Reading an Antibody Interface Edit by Edit: A Prophage Protein from Enterobacteriaceae

The target is a prophage protein from Enterobacteriaceae, and the binder is an antibody Fv made of one heavy and one light variable domain. Every structure and every binding outcome described here is computed; none has been measured. Residues are numbered sequentially along each chain.

Target: MSQEITLQQAAERAHQIEVICALAEDYPGMMTDSESGAIIGLLKRLSGEVCVFLSDEQERRTLISNEKKCGGVHHVQ

Starting design: VH: QVQLLQSGAELVRPGASVTLSCKASGYDFEKHLIHWVKQTPVRGLDWIGAFLPLIGFTASNQKVKGRAILTADKSSSTAYMELRSLTSEDSAVYYCTRSEDGRSMGVWGTGTTVTVSS VL: DVLMTQTPLSLPVSLGGQASISCRSSQSLLYKNGKNYLEWYLQKPGQSPKLLIYKASNRLSGVPDRFSGSGSGTDFTLKISRVETEDLGVYYCFQPNNKPLTFGGGTKLEIK

The first variant changes two neighbours in the third light-chain loop: P to H at position 96 and N to L at position 98. In the starting design, light P96 rests against the target's Y27, while light N98 only grazes the target's G29. If both edits are applied to the binder, binding is predicted to go up by a large margin. The new light H96 stays against Y27 and adds a side-chain hydrogen bond to the backbone of the target's D26; light L98 still only grazes G29. Heavy H35 now stacks on and hydrogen-bonds to Y27, and heavy L33 reaches Y27 too. Some contacts go, including a side-chain hydrogen bond from light N97 to the backbone of G29. Histidine can form a polar contact that proline's side chain cannot, which may help, but the two edits are not separated here. Both are carried forward, and this variant becomes the parent.

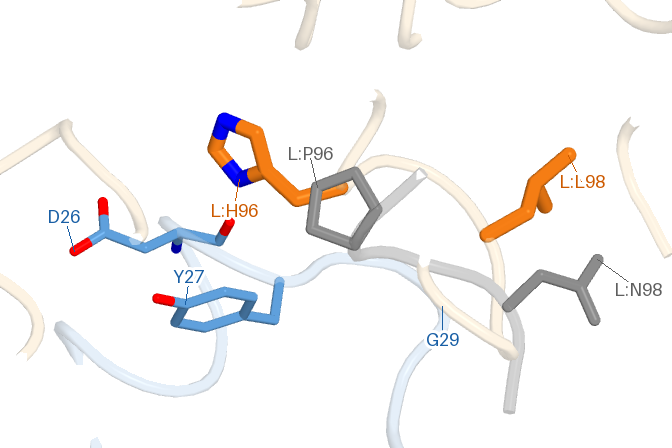
Light P96H and N98L beside the target's D26, Y27 and G29, with the old side chains in gray, the new ones in orange and the target's residues in blue. In every panel, a dashed line is a polar contact in that particular model; the text follows the consensus of the predictions, so the two can differ.

Next comes L to W at position 33 of the heavy chain, in its first loop. In the parent, heavy L33 sits against the target's L23 and Y27. According to the prediction, the heavy L33W variant binds the target far worse than the parent. The model settles on no reliable arrangement for it, so there are no new contacts to read. A likely reason is size: tryptophan is much bulkier than leucine and may not fit the space between the two chains. The parent is unchanged.

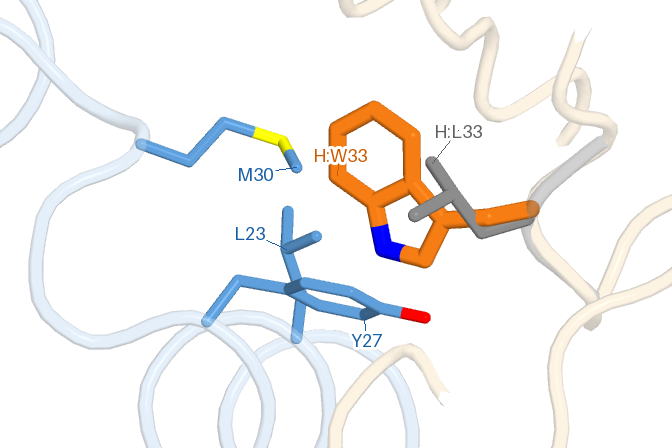
Heavy L33W laid onto the earlier design's pose, near the target's L23, Y27 and M30.

In the third light-chain loop, L to F at position 101 replaces a leucine that touches the target's Y27 and M30. In the computed comparison, this edit seems to hurt binding. Light F101 nevertheless touches the same two residues, so the contacts do not explain the loss. Phenylalanine's ring is larger and flatter than leucine's side chain, and it may simply fit less well. Light L101 stays in the parent.

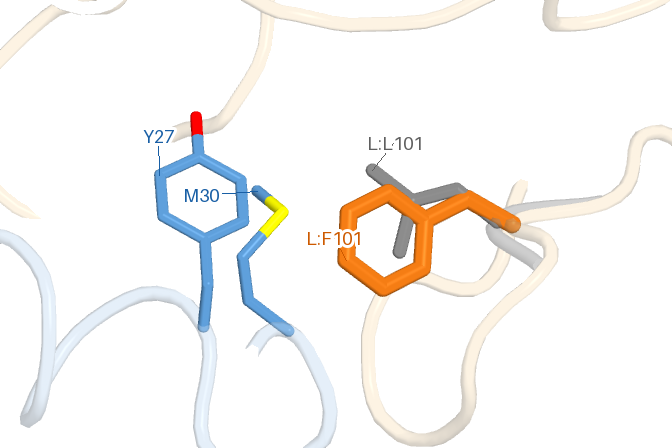
Light L101F against the target's Y27 and M30.

The next variant carries D to H at position 101 of the heavy chain, in the third loop. Heavy D101 only brushes the target's D26, another acidic residue. If D to H at position 101 is applied to the binder, binding is predicted to go up. Heavy H101 makes only light contact with the target's A22 and D26, while heavy S99 gains a hydrogen bond to Y27. The plainest inference concerns charge: the edit takes a negative side chain away from a negative neighbour. Heavy H101 is carried forward into the new parent.

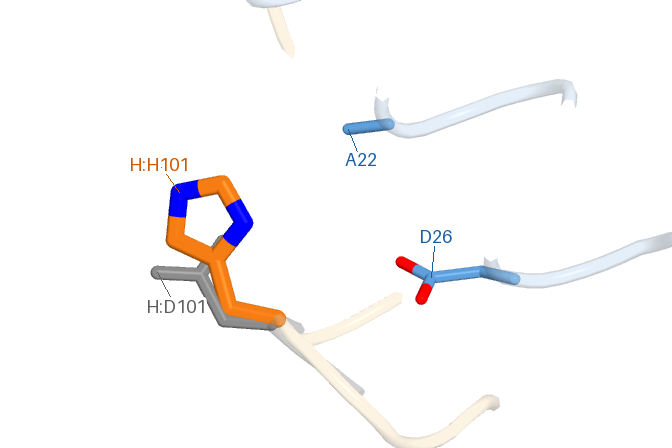
Heavy D101H near the target's A22 and D26.

Light position 98 is then edited alone, from L to K. Light L98, which arrived with the first variant, only grazes G29. According to the prediction, the light L98K variant binds the target about as well as the parent, with no clear difference. Light K98 grazes G29 just as its predecessor did. A side chain with so little contact probably has little influence, even when a greasy group is exchanged for a charged one. The parent keeps light L98.

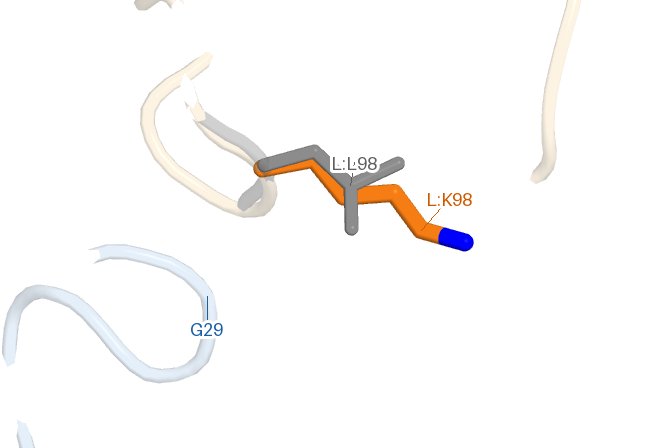
Light L98K beside the target's G29.

Four edits now come together: heavy K to M at position 31, heavy L to A at position 54, light Y to R at position 31 and light L to F at position 101. In the parent, heavy K31 forms a salt bridge with the target's E12, hydrogen-bonds to H15, and lies against H15 and V19. Heavy L54 covers Q16 and V19, light Y31 rests on P28, and light L101 touches Y27. In the computed comparison, the set seems to hurt binding. Heavy M31 keeps its contact with H15 and V19 but loses the polar links. Heavy A54 loses its side-chain packing, though its backbone now hydrogen-bonds to Q16. Light R31 remains on P28, and light F101 touches Y27 and M30. Alanine's small side chain covers less greasy surface than leucine's, which may contribute, as may light L101F, predicted to be harmful alone. The shares cannot be separated, and the parent stands.

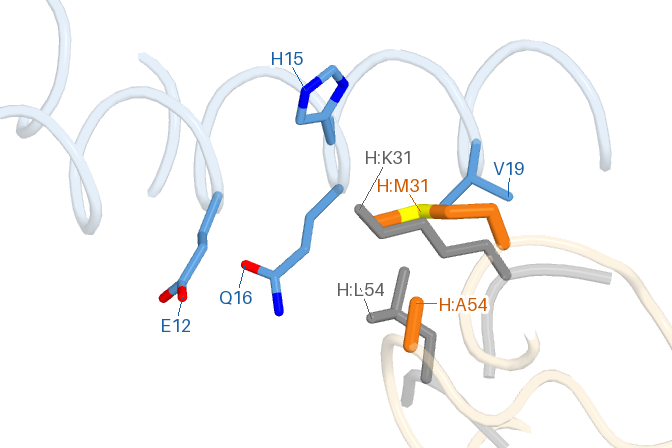
Heavy K31M and L54A facing the target's E12, H15, Q16 and V19.

The following variant pairs heavy A to D at position 50 with light Y to W at position 31. Heavy A50 barely meets the target's M30, and light Y31 rests on P28. If these two edits are applied to the binder, binding is predicted to go down by a large margin. No dependable arrangement emerges, so the new contacts are unknown. Aspartate would place a negative charge near the greasy side chain of M30, a plausible source of trouble, but the pair leaves the tryptophan's share open. Neither edit is kept.

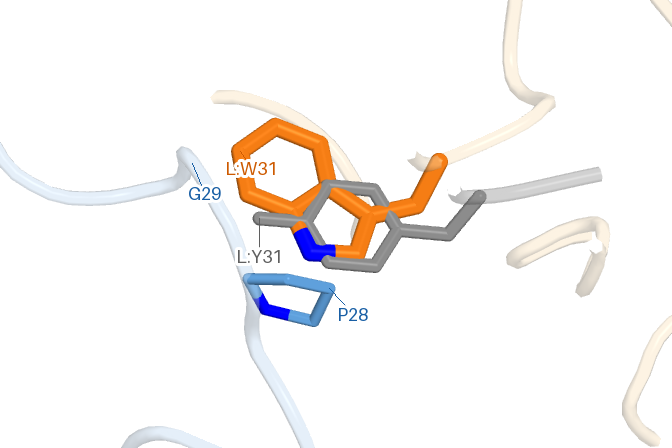
Light Y31W near the target's P28 and G29.

Heavy S104, in the third loop, lightly touches Y27, and the next edit is S to P at position 104. According to the prediction, the heavy S104P variant binds the target worse than the parent. Heavy P104 still brushes Y27, and heavy H101 even gains packing on E25 and a hydrogen bond to D26. The contacts therefore do not account for the drop. Proline stiffens a backbone, so it may disfavor the loop's best shape. Heavy S104 remains in the parent.

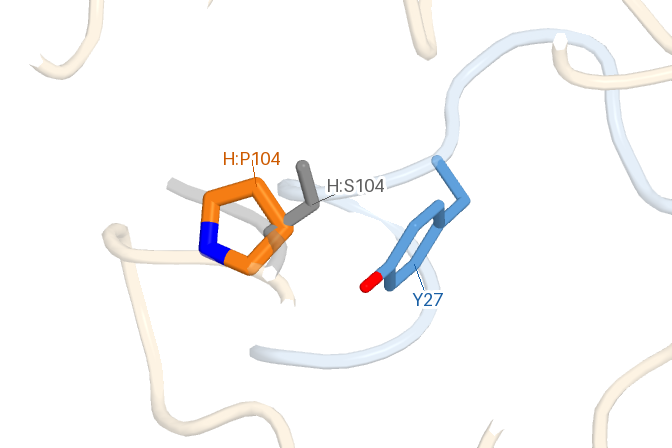
Heavy S104P next to the target's Y27.

Another four edits, all heavy, follow: H to E at position 35, I to V at position 55, E to K at position 100 and R to W at position 103. Heavy H35 stacks on and hydrogen-bonds to Y27, heavy I55 covers I20, heavy E100 skims D26, and heavy R103 skims D26 and Y27. In the computed comparison, this combination seems to hurt binding badly. The model offers no trustworthy placement, so no contacts can be compared. Replacing heavy H35 with a negatively charged glutamate may disturb the contact with Y27, but no single edit can be blamed. The parent is unchanged.

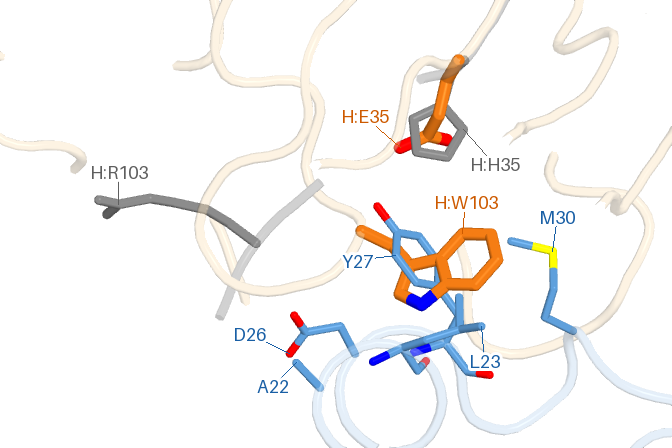
Heavy R103W and H35E laid onto the earlier design's pose, near the target's A22, L23, D26, Y27 and M30.

Two greasy heavy-chain residues change next: L to M at position 33 and F to T at position 57. Heavy L33 touches L23 and Y27, and heavy F57 spans L23, M30 and M31. If both edits are applied to the binder, binding is predicted to go down by a large margin. Heavy M33 keeps L23 but loses Y27, and heavy T57 has no lasting contact with the target. Heavy L52 gains L23, while heavy I55 loses I20. Threonine is smaller and more polar than phenylalanine, so it is poorly suited to cover this greasy patch, although heavy L33M may share in the loss. Both original residues stay.

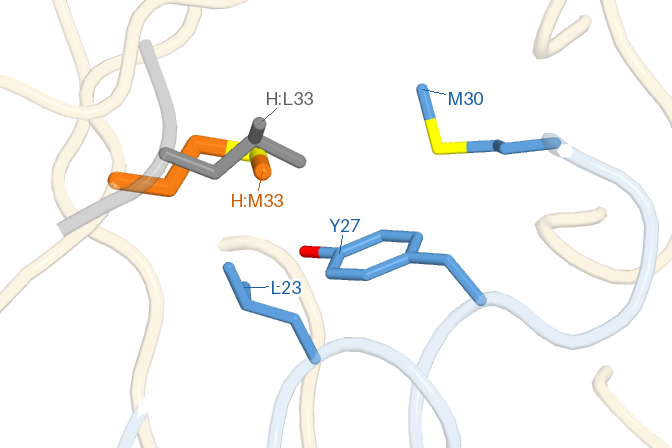
Heavy L33M beside the target's L23, Y27 and M30.

The next variant combines heavy K to Y at position 31, heavy H to Y at position 32, heavy S to G at position 104 and light N to L at position 97. Heavy K31 has its salt bridge to E12, its hydrogen bond to H15 and its packing on H15 and V19. Heavy H32 has no steady contact, heavy S104 grazes Y27, and light N97 shares a backbone-to-backbone hydrogen bond with G29. According to the prediction, this variant binds the target better than the parent. Heavy Y31 still covers H15 and V19 but gives up both polar links. Light L97 keeps the backbone bond and adds packing on P28, while heavy Y32 and G104 make no steady contact. Nearby, heavy A50 now meets M30 and heavy L52 meets L23. Added greasy contact may outweigh the lost polar links, though the gain belongs to the set. All four edits enter the new parent.

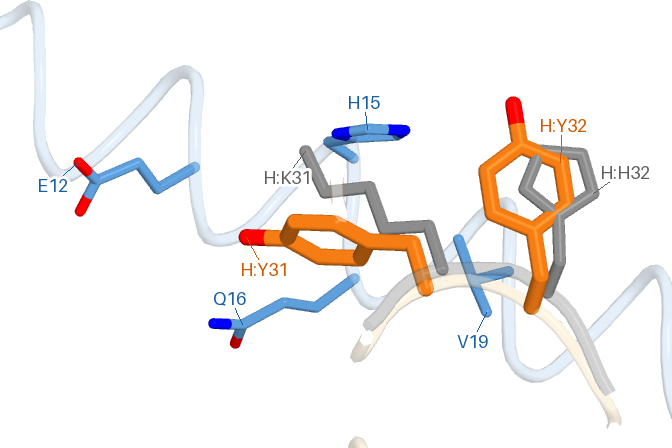
Heavy K31Y and H32Y near the target's E12, H15, Q16 and V19.

Heavy L52, in the second loop, covers V19 and L23 in this parent, and the edit is L to V at position 52. In the computed comparison, it seems to hurt binding. Heavy V52 keeps L23 but loses V19, and heavy L33 also loses L23. Heavy L54 and I55 pick up H15 and Q16 respectively, apparently without making up the difference. Valine is shorter than leucine and probably covers too little. Heavy L52 stays.

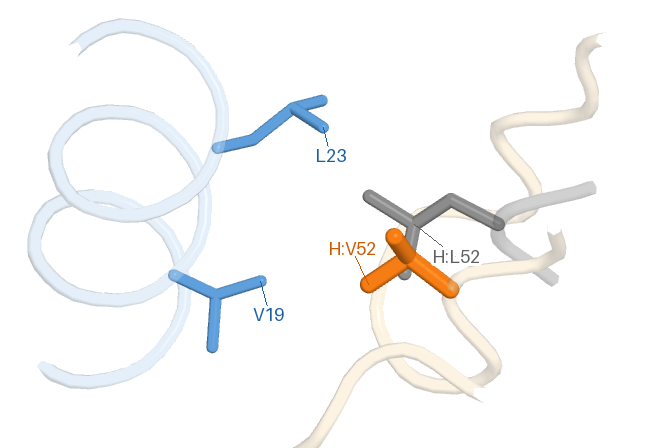
Heavy L52V against the target's V19 and L23.

Now heavy I55, which rests on I20, is edited from I to S. If I to S at position 55 is applied to the binder, binding is predicted to go down. Heavy S55 only grazes L42. Contacts from heavy W47 and A50 to M30, and from heavy L52 to L23, also disappear. Serine is small and polar, a weak substitute for isoleucine against a greasy helix. The parent keeps heavy I55.

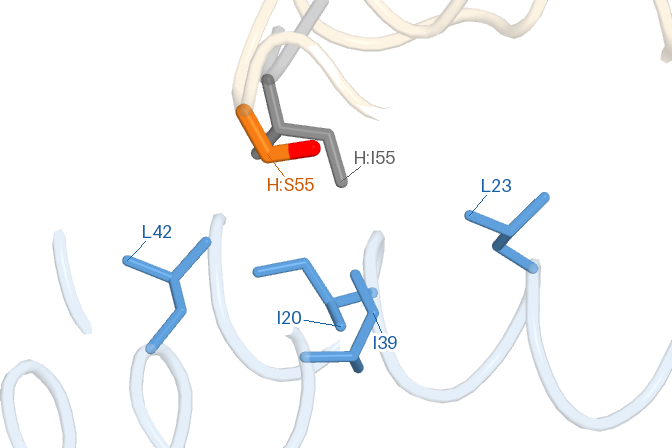
Heavy I55S near the target's I20, L23, I39 and L42.

The next set is heavy L to N at position 33, heavy L to M at position 52, heavy H to L at position 101 and light L to Y at position 97. Heavy L33 touches L23 and Y27, heavy L52 covers V19 and L23, heavy H101 meets A22, and light L97 combines packing on P28 with its backbone bond to G29. According to the prediction, this variant binds the target worse than the parent. Heavy N33 only skims L23, and heavy M52 loses V19. Heavy L101 gains V19 while keeping A22, and light Y97 preserves both old contacts. Elsewhere, the hydrogen bond from heavy S99 to Y27 is lost. Asparagine's polar side chain suits the greasy surroundings of position 33 poorly, which may be part of the cause. None of the four is adopted.

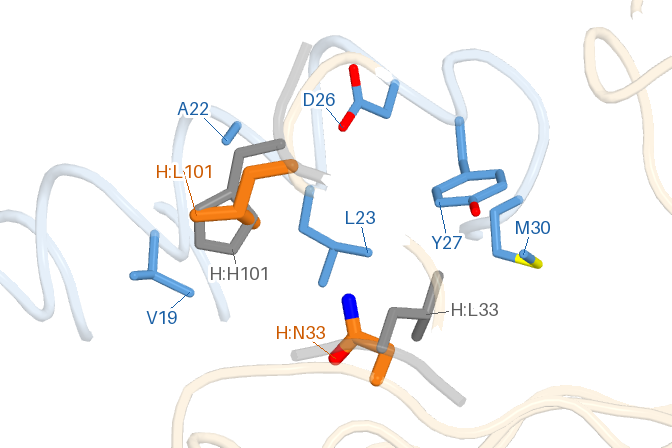
Heavy H101L and L33N near the target's V19, A22, L23, D26, Y27 and M30.

Heavy I to E at position 55 is then joined by light Y to K at position 37. Heavy I55 covers I20; light Y37 hydrogen-bonds through its side chain to the backbone of E25 and lies against D26 and P28. In the computed comparison, the pair seems to hurt binding severely. Heavy E55 moves to L42, while light K37 keeps the hydrogen bond and P28 but loses its packing on D26. The salt bridge between light K35 and E25 also vanishes. A charged glutamate is a poor match for greasy I20, a likely contributor, but the tyrosine's loss may matter too. The parent retains both residues.

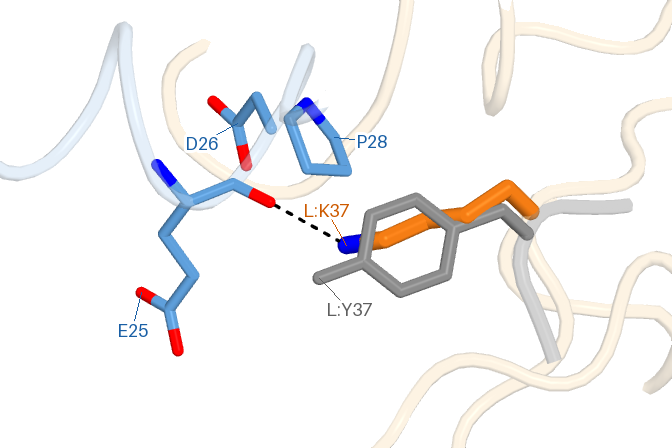
Light Y37K facing the target's E25, D26 and P28.

Four positions now return to their starting residues: heavy Y to K at 31, heavy H to D at 101, light H to P at 96 and light L to N at 97. In the parent, heavy Y31 covers H15 and V19, and heavy H101 meets A22. Light H96 bonds to the backbone of D26 and touches Y27, while light L97 packs on P28 and shares the backbone bond with G29. If these edits are applied to the binder, binding is predicted to go down by a large margin. Heavy K31 keeps its packing, but heavy D101 only grazes D26, and light P96 retains Y27 without the hydrogen bond. Light N97 gains polar contact with G29 and a backbone bond with M30, yet loses P28. Heavy H35 also lets go of Y27. Restoring an acid beside D26 and removing the histidine's hydrogen bond may both contribute, but the set does not divide the blame. The parent stands.

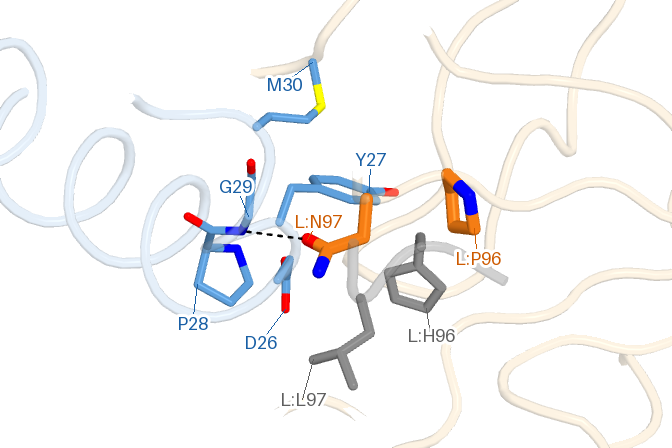
Light L97N and H96P near the target's D26, Y27, P28, G29 and M30.

Heavy position 50 is edited alone, from A to W. Heavy A50 sits against M30. According to the prediction, the heavy A50W variant binds the target far worse than the parent. Heavy W50 still touches M30, but heavy F57 and A59 lose that residue, and heavy I55 shifts from I20 to L42. A new salt bridge between light K55 and D26 does not appear to compensate. Tryptophan's bulk probably crowds out neighbours that the small alanine accommodates. Heavy A50 stays.

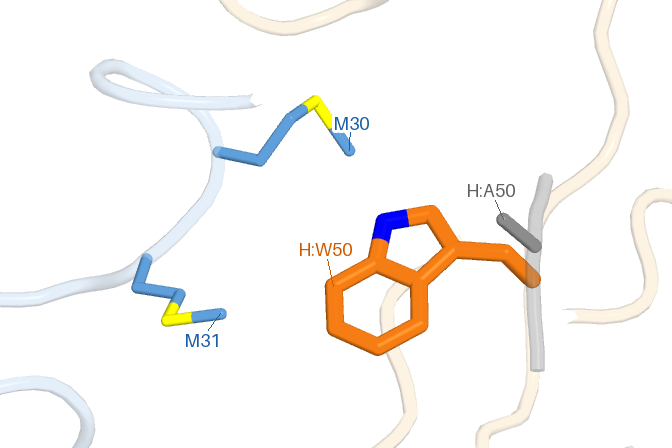
Heavy A50W beside the target's M30 and M31.

The last variant joins heavy L to V at position 52, heavy L to G at position 54, heavy S to A at position 99 and light L to F at position 38. Heavy L52 covers V19 and L23, heavy L54 covers Q16 and V19, heavy S99 packs on and hydrogen-bonds to Y27, and light L38 has no steady contact. In the computed comparison, the set seems to hurt binding. Heavy V52 loses L23, heavy G54 has only a backbone hydrogen bond to Q16, and heavy A99 merely grazes Y27. Light F38 still makes no steady contact. Less greasy cover and a missing hydrogen bond are plausible causes; heavy L52V is also predicted to be harmful alone. The parent is not replaced.

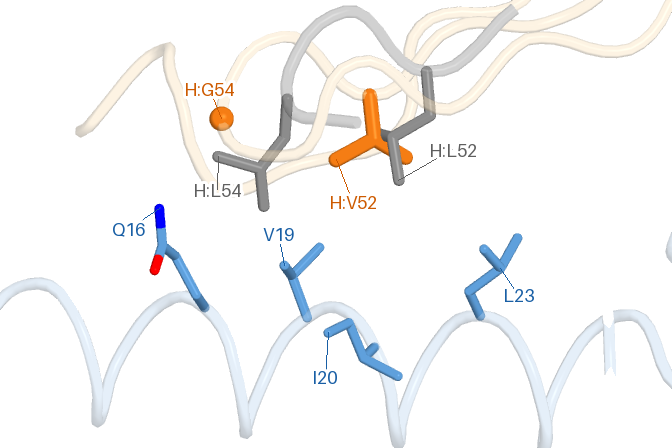
Heavy L54G and L52V near the target's Q16, V19, I20 and L23.

The best design overall is therefore the parent that carries heavy K31Y, H32Y, D101H and S104G with light P96H, N97L and N98L. It is predicted to bind far better than the starting design.

Final design: VH: QVQLLQSGAELVRPGASVTLSCKASGYDFEYYLIHWVKQTPVRGLDWIGAFLPLIGFTASNQKVKGRAILTADKSSSTAYMELRSLTSEDSAVYYCTRSEHGRGMGVWGTGTTVTVSS VL: DVLMTQTPLSLPVSLGGQASISCRSSQSLLYKNGKNYLEWYLQKPGQSPKLLIYKASNRLSGVPDRFSGSGSGTDFTLKISRVETEDLGVYYCFQHLLKPLTFGGGTKLEIK

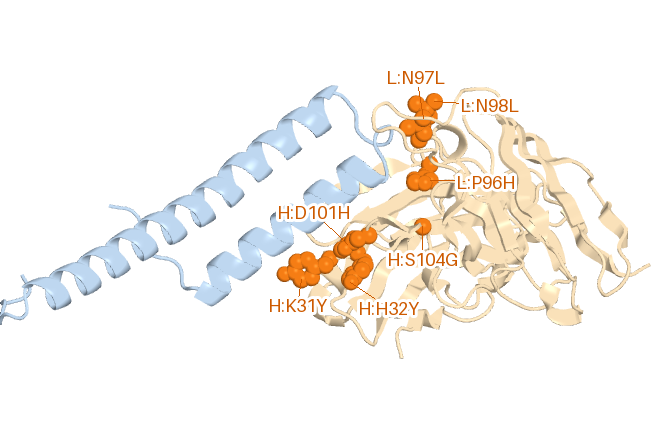
The whole final complex, with the target in pale blue, the binder in pale orange, and the side chains that differ from the start as orange spheres.

What the predictions favor, above all, is a greasy heavy-chain surface against the target's helix and the loop after it. Heavy L52 and I55 have the clearest support, since shortening the first or making the second polar is predicted to cost binding even alone. Leucine at heavy 33 is favored over tryptophan; methionine and asparagine also fare worse there, but only in company. Heavy L54 and F57 appear to need their greasy bulk, again on evidence from combined edits. Heavy position 50 wants something small, because tryptophan alone is predicted to be very costly.

Around the target's Y27, P28 and acidic D26, the predictions favor histidine at light 96, leucine at light 97 and tyrosine at light 37, though none of these is tested alone. Light 101 prefers leucine to phenylalanine. At heavy 101, histidine is favored over aspartate, in keeping with the acid nearby. Heavy 31 does well with tyrosine, but only as part of a set. Light 98 tolerates leucine or lysine and matters little. The things to avoid are extra bulk at heavy 33 and 50, polar or charged groups at heavy 55, and proline at heavy 104.